Substitutions in a nanobody designed against ribosomal protein bS6

The surface that the binder covered on its target, small ribosomal subunit protein bS6 from a Clostridiaceae bacterium, was mostly a face of beta strands. Methionine and leucine side chains formed a hydrophobic patch in the middle, with aromatic and charged residues around it. All structures and binding effects described here were computed rather than measured, and they may be mistaken.

Target sequence: MVMNKYETMYIISPTVDDEQGKALVEKFNNLISEHGELEKVEEWGRKKLAYEVQDQKEGYYVLLYFSANPEFPAELERNFKINENILKYLILNKED

Starting binder, a 125-residue nanobody: DVQLVESGGGLVQPGGSLRLSCAASGRTSSIYVTGWFRQAPGKEREFVVAIYRGGNTWDAVSLEGRFTISRDNAKNTVYLQINSLRPEDTAVYYCASAGESLLALIDEEDGFDYWGQGTLVTVSS

Numbering runs sequentially along each chain and follows no antibody scheme. In the starting model, the binder's L102 in CDR3 lay on the patch formed by target M9, L63, L90 and L92. In CDR2, W58 covered target M9, I11 and K88 to L90, while D59 formed a salt bridge with target K88. Each candidate was made from the running best and compared with it. Substitutions always refer to the binder.

The first candidate was Y52F in CDR2, where the tyrosine had packed against target L90 and L92. Swapping it in was predicted to make a stronger binder, and it became the running best. Phenylalanine kept that packing, while framework A60 lost touch with target Y51. The leucines offered a hydroxyl no side-chain partner, so a purely hydrophobic ring probably suited them better.

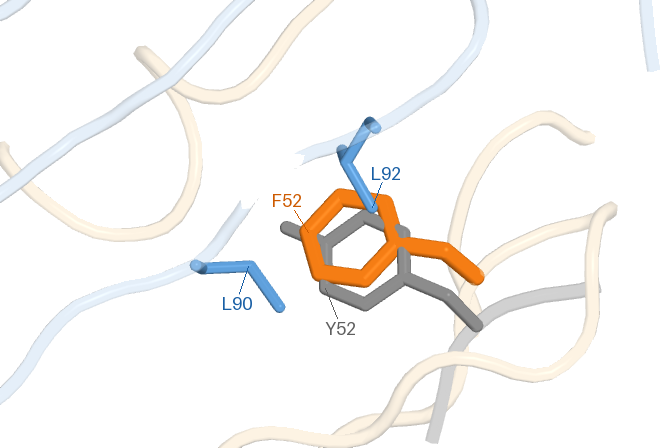
Y52F beside target L90 and L92, with the old side chain in gray, the new one in orange and target residues in blue. Only one of the repeated predictions is pictured each time, with dashes for its possible hydrogen bonds; the text goes by what most predictions agree on, which may be fewer bonds.

E100T changed a CDR3 glutamate whose backbone had hydrogen-bonded to target K94. The computed effect on binding was neutral, and the running best stayed as it was. Threonine made no lasting contact, and framework S62 left target Y51, suggesting that neither interaction contributed much.

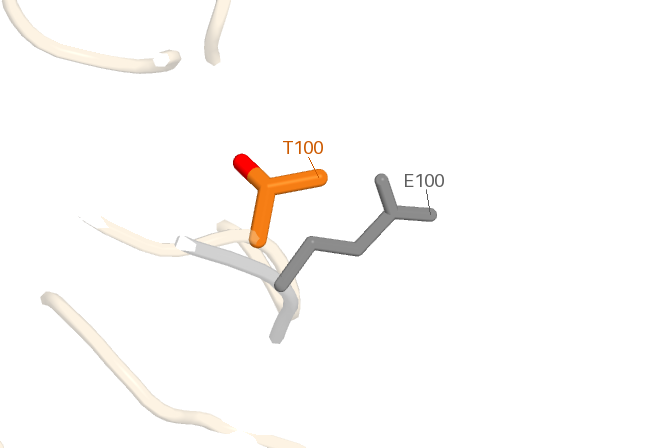
E100T, with no target residue near enough to be drawn.

S101H+L102T altered the heart of CDR3. S101 had by then only grazed target E7, Y65 and K94, whereas L102 had covered the hydrophobic patch and bonded to target E7 through its backbone. The bottom line was improved predicted binding, and both substitutions were carried forward. The pose shifted, and L103 left target W44 to take over the patch and the backbone bond to E7. T102 also hydrogen-bonded to E7, the backbone of H101 to target K94, and N56 to the backbone of target I91. The gain plausibly came from keeping a leucine on the patch while adding polar contacts around it, though neither substitution was tested alone.

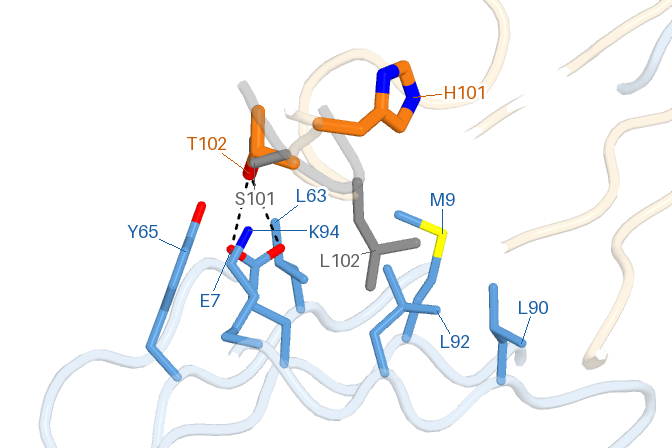
S101H+L102T among target E7, M9, L63, Y65, L90, L92 and K94.

T102N+L103N replaced both the threonine bonded to target E7 and the leucine now on the patch. At a glance, the prediction was of severely weakened binding, and the pair was dropped. The model could not place the binder reliably. A polar amide facing methionine and leucines was a likely cause, although the change at 102 may have contributed.

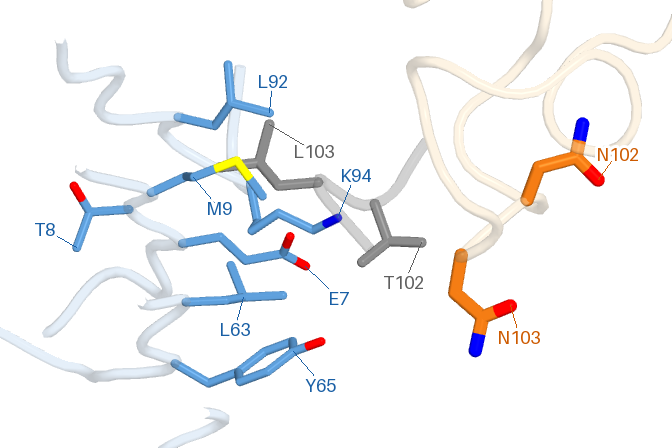
T102N+L103N laid onto the earlier pose, with target E7, T8, M9, L63, Y65, L92 and K94.

F52L+T102I changed the ring lying on target L90 and L92 together with the threonine bonded to target E7. In this model, the pair appeared to leave the binder far worse at binding, and it was set aside. No dependable pose emerged. Leucine offers less flat surface than phenylalanine, and isoleucine has no hydroxyl for E7, so either loss could have mattered.

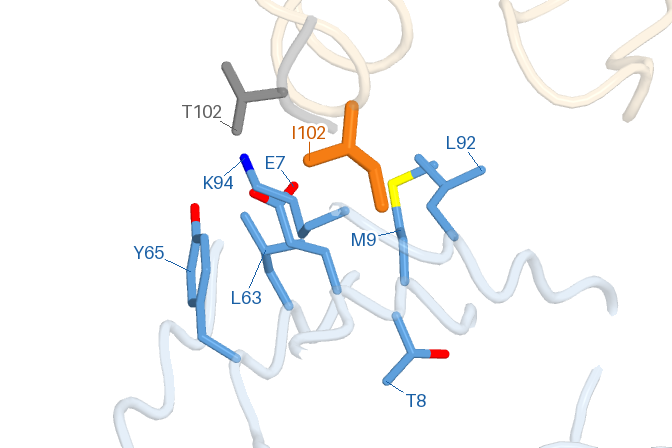
T102I with target E7, T8, M9, L63, Y65, L92 and K94.

R53K+G54S involved CDR2 near target D96, whose backbone R53 had hydrogen-bonded to and which G54 had only brushed. The swap gave a weaker predicted binder and was not kept. K53 found no steady partner, S54 remained marginal, and binder Y32 settled against D96. Lysine preserved the charge but perhaps lacked arginine's reach and hydrogen-bonding geometry; the serine could also have been responsible.

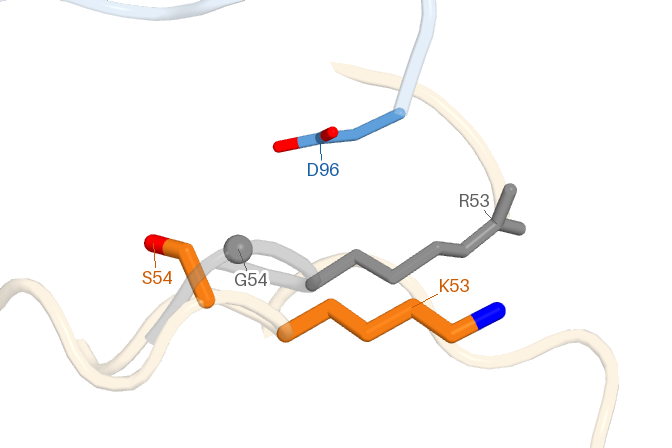
R53K+G54S near target D96.

R53T alone changed the arginine bonded to the backbone of target D96. Its modelled effect on binding was detrimental, so arginine stayed. Threonine made no stable contact, and new packing of framework E46 on target Y51 did not compensate. As with lysine, the result suggested that arginine's long, guanidinium-tipped side chain suited this edge.

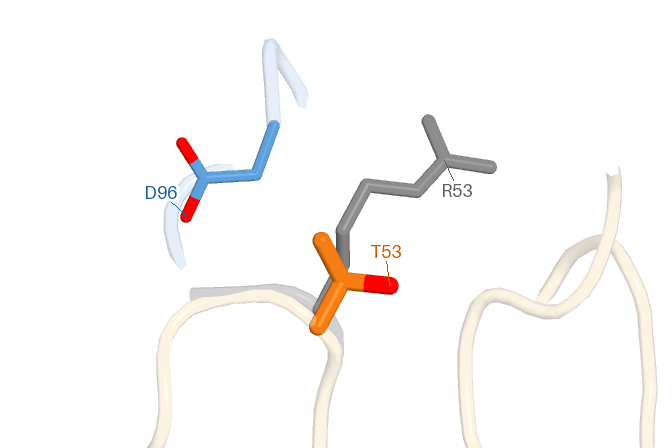
R53T near target D96.

G54K+T102R replaced the glycine skimming target D96 and the threonine bonded to target E7. The verdict was much poorer predicted binding, and the running best stood. K54 packed on D96, but R102 held no contact. The pose moved, breaking the hydrogen bonds from Y32, R53 and H101 to target N93, D96 and K94, respectively. Positive charges near acidic residues were apparently not enough when the side chains were so much larger.

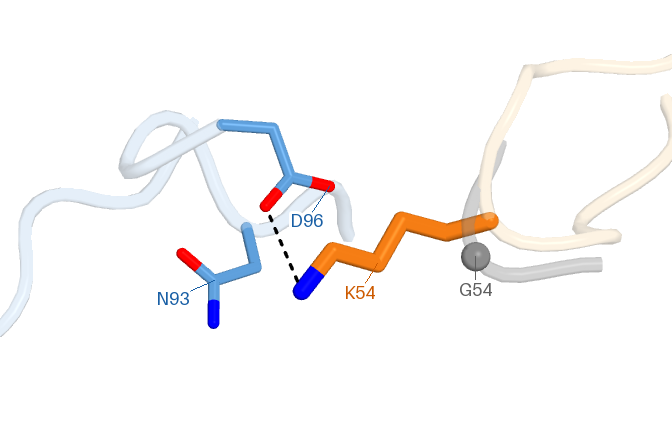
G54K beside target N93 and D96.

Y32I+A104Y paired changes in CDR1 and CDR3. Y32 had hydrogen-bonded to the backbone of target N93, and A104 had lightly touched target E7, W44, L63 and Y65. On a quick reading of the prediction, the pair seemed to hurt binding, and it was discarded. I32 had no lasting contact, while Y104 packed on W44 and bonded through its backbone to target K47. The binder shifted and lost the hydrogen bonds of R53, H101 and T102, which may have outweighed the new aromatic contact.

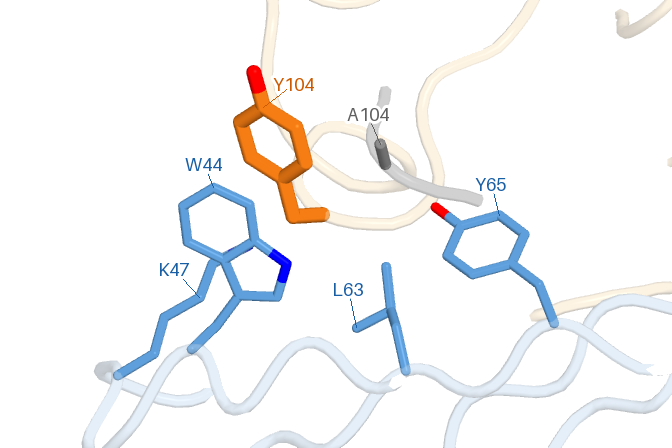
A104Y with target W44, K47, L63 and Y65.

L103F replaced the leucine that packed on target E7, T8, M9, L63, L90 and L92. The model indicated a much worse binder, and leucine was retained. Phenylalanine reached target W44 but lost L90 and the backbone bond to E7, and the hydrogen bonds of R53 and H101 disappeared too. The patch therefore seemed to select for shape as well as hydrophobicity, with a rigid ring fitting poorly.

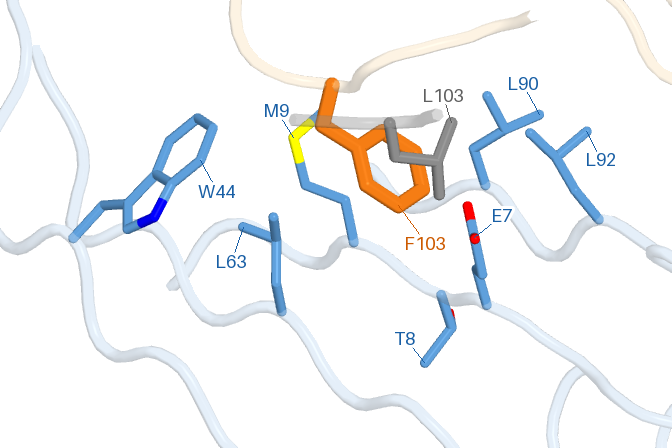
L103F among target E7, T8, M9, W44, L63, L90 and L92.

L103R put arginine in place of the same leucine on the patch. This exchange was expected to leave a far weaker binder and was rejected. There was no trustworthy pose to inspect. Burying a long, charged side chain against methionine and leucines would probably be costly, even with target E7 nearby.

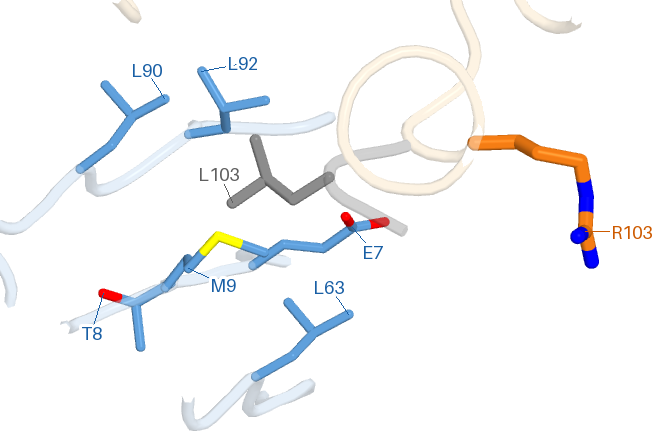
L103R laid onto the earlier pose, with target E7, T8, M9, L63, L90 and L92.

N56S+T102L changed the CDR2 asparagine that lay on target L90 and bonded to the backbone of target I91, along with the threonine bonded to target E7. The predicted effect on binding was unfavorable, and neither was adopted. Serine hardly reached the strand. The pose shifted, with L102 back on the patch and H101 bonding to E7, while the bonds to target N93, K94 and D96 vanished. A leucine at 102 may have competed with L103 for the same site, though the shorter residue at 56 could also explain the decline.

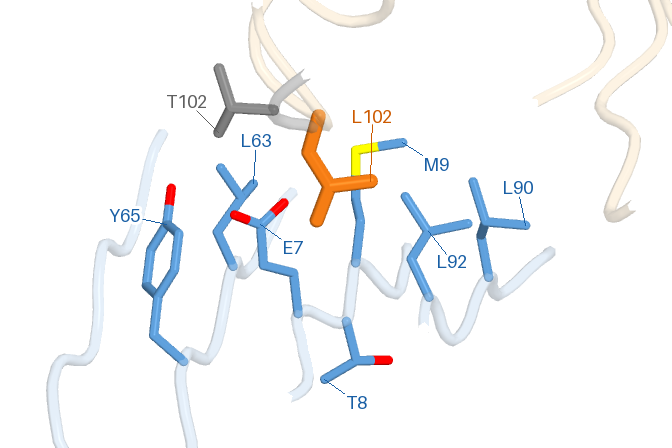
T102L among target E7, T8, M9, L63, Y65, L90 and L92.

N56M+D59Y replaced that asparagine on target L90 and I91 and the aspartate salt-bridged to target K88. The upshot was far poorer computed binding, so the pair went no further. M56 still packed on L90 but lacked the bond to I91, and binder F52 came away from L90. Y59 kept only the backbone bond to K88. Losing both polar side-chain interactions probably cost more than the added bulk could repay.

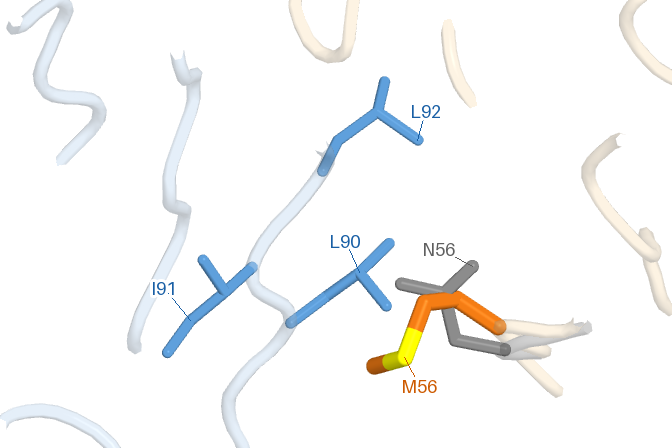
N56M beside target L90, I91 and L92.

D59L+I106L changed the aspartate paired with target K88 and a CDR3 isoleucine resting on target M9. In brief, the pair was predicted to hurt binding badly, and it was abandoned. L106 still packed on M9 and L59 kept the backbone bond, but the salt bridge was gone, as was Y32's bond to target N93. Both candidates lacking D59 fared very poorly, which pointed to its charge, although neither isolated it.

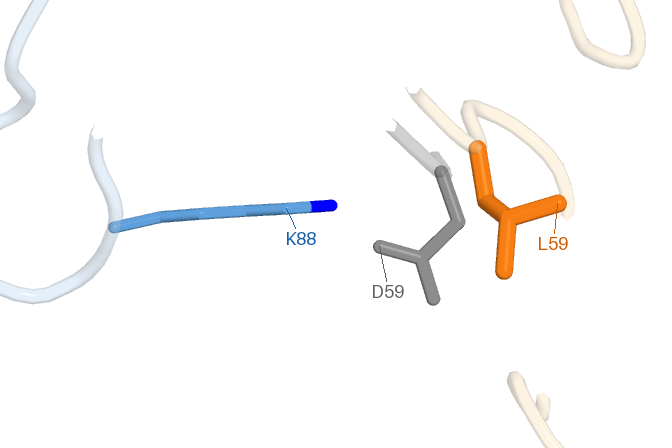
D59L beside target K88.

A104R+D107E altered the CDR3 alanine grazing target E7, W44, L63 and Y65 and an aspartate salt-bridged to target K47. In the model, the pair appeared to leave the binder better at binding, and it became the running best. R104 formed a salt bridge with target E42, despite lying near the like charge of target K40, while E107 made no persistent contact. The new ion pair may have been worth more than the old one, but the two substitutions could not be credited separately.

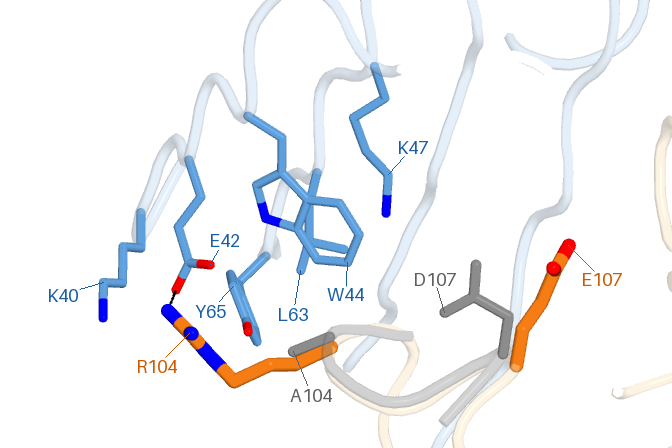
A104R+D107E with target K40, E42, W44, K47, L63 and Y65.

G54S, now on its own, replaced the glycine that just reached target D96. Introducing it left a far weaker binder in the prediction, so glycine stayed. Serine was equally peripheral, and Y32 packed on D96 in place of R53. These small contact changes did not explain so large a drop. The loop may need a backbone conformation that glycine adopts most easily, which would also fit the lysine candidate.

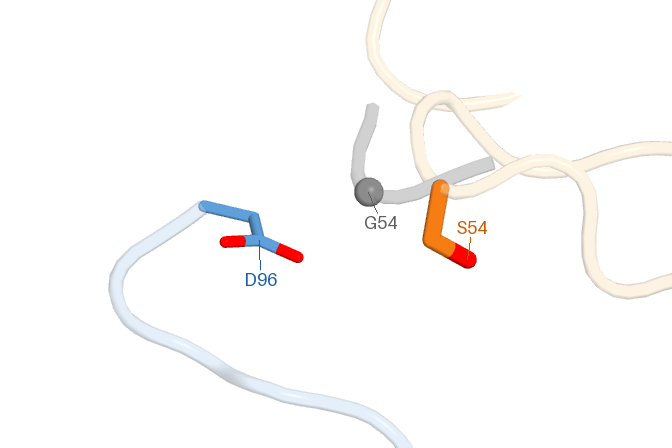
G54S near target D96.

D110G removed a CDR3 side chain that had no regular target contact. The calculated effect on binding was neutral, and it was not taken up. Glycine stayed clear of the target too. H101 gained packing on target L92 and D96 while Y32 and R53 lost their hydrogen bonds, suggesting that contacts along this edge could be traded.

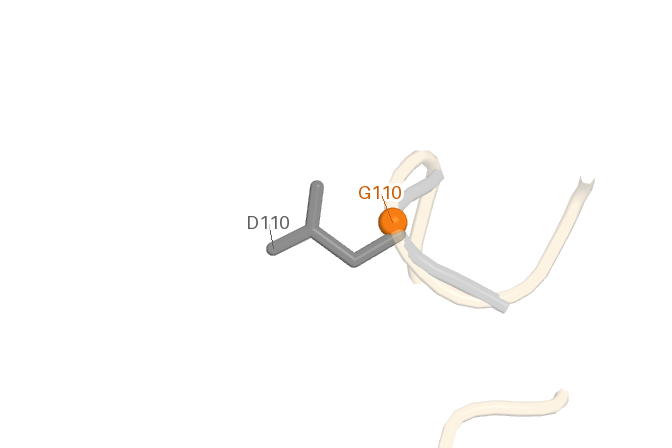
D110G, with the old binder laid onto the new pose and no target residue close enough to show.

T57I+F112Y changed a CDR2 threonine that skimmed target L90 and a CDR3 phenylalanine with no steady contact. The net result left predicted binding essentially unaffected, and the running best was unchanged. Neither new residue engaged the target any further, probably because both sat outside the core interface. Contacts elsewhere were again exchanged, with H101 gaining packing, F52 leaving L90, and Y32 and R53 losing their bonds.

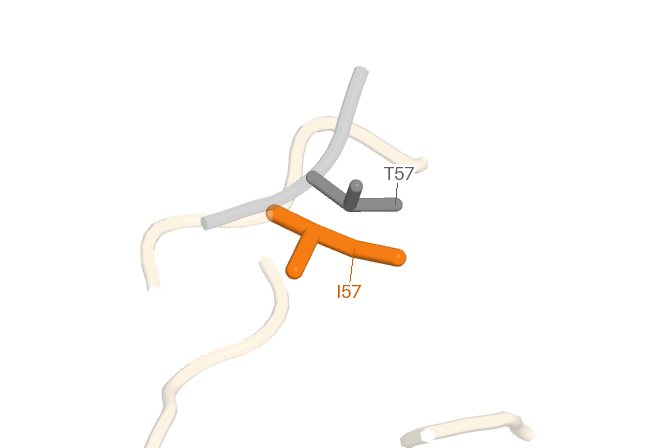
T57I, with no target residue close enough to appear.

Y32K replaced the CDR1 tyrosine bonded to the backbone of target N93. A quick look at the prediction suggested weaker binding, and tyrosine was kept. Lysine only brushed target D96, while R53 lost its bond to D96 and I106 left target M9. Since other candidates had shed the N93 bond at no apparent cost, the ring itself may have helped support the neighboring loops.

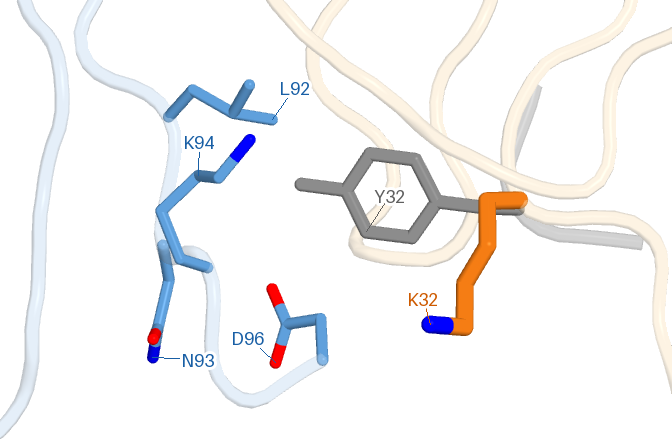
Y32K near target L92, N93, K94 and D96.

The best design overall carried Y52F+S101H+L102T+A104R+D107E. It was predicted to bind far better than the starting nanobody, with a confidently modelled interface.

Final binder: DVQLVESGGGLVQPGGSLRLSCAASGRTSSIYVTGWFRQAPGKEREFVVAIFRGGNTWDAVSLEGRFTISRDNAKNTVYLQINSLRPEDTAVYYCASAGEHTLRLIEEEDGFDYWGQGTLVTVSS

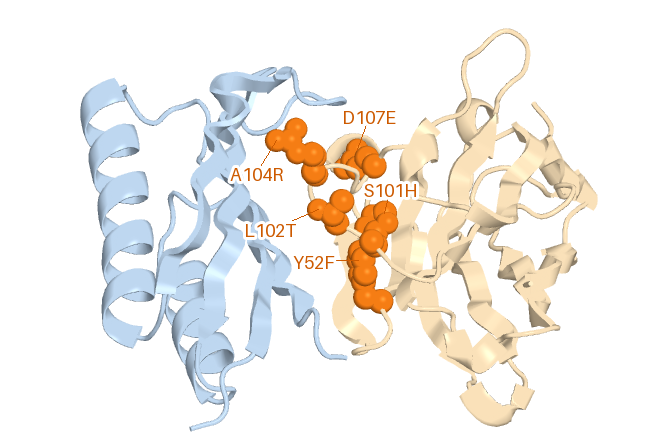
The whole final complex, with the target in pale blue, the binder in pale orange and the side chains that differ from the start as orange spheres.

Against this target, the predictions favored a well-fitted hydrophobic center: leucine at binder position 103 on target M9, L63, L90 and L92, and phenylalanine at 52 on L90 and L92. W58 and I106 completed the packing, though the tryptophan was never varied and the isoleucine never alone. Around that center they favored T102 bonding to target E7, N56 to the backbone of target I91, H101 beside target K94, and D59 and R104 pairing with target K88 and E42, all on evidence from combined substitutions. Near target N93 and D96, they preferred tyrosine at 32, arginine at 53 and glycine at 54. The changes to avoid, by these predictions, were an aromatic, polar or charged residue at 103, a larger side chain at 102, a side chain at 54 and loss of the acid at 59. The substitutions tried at 57, 100, 110 and 112 made little computed difference.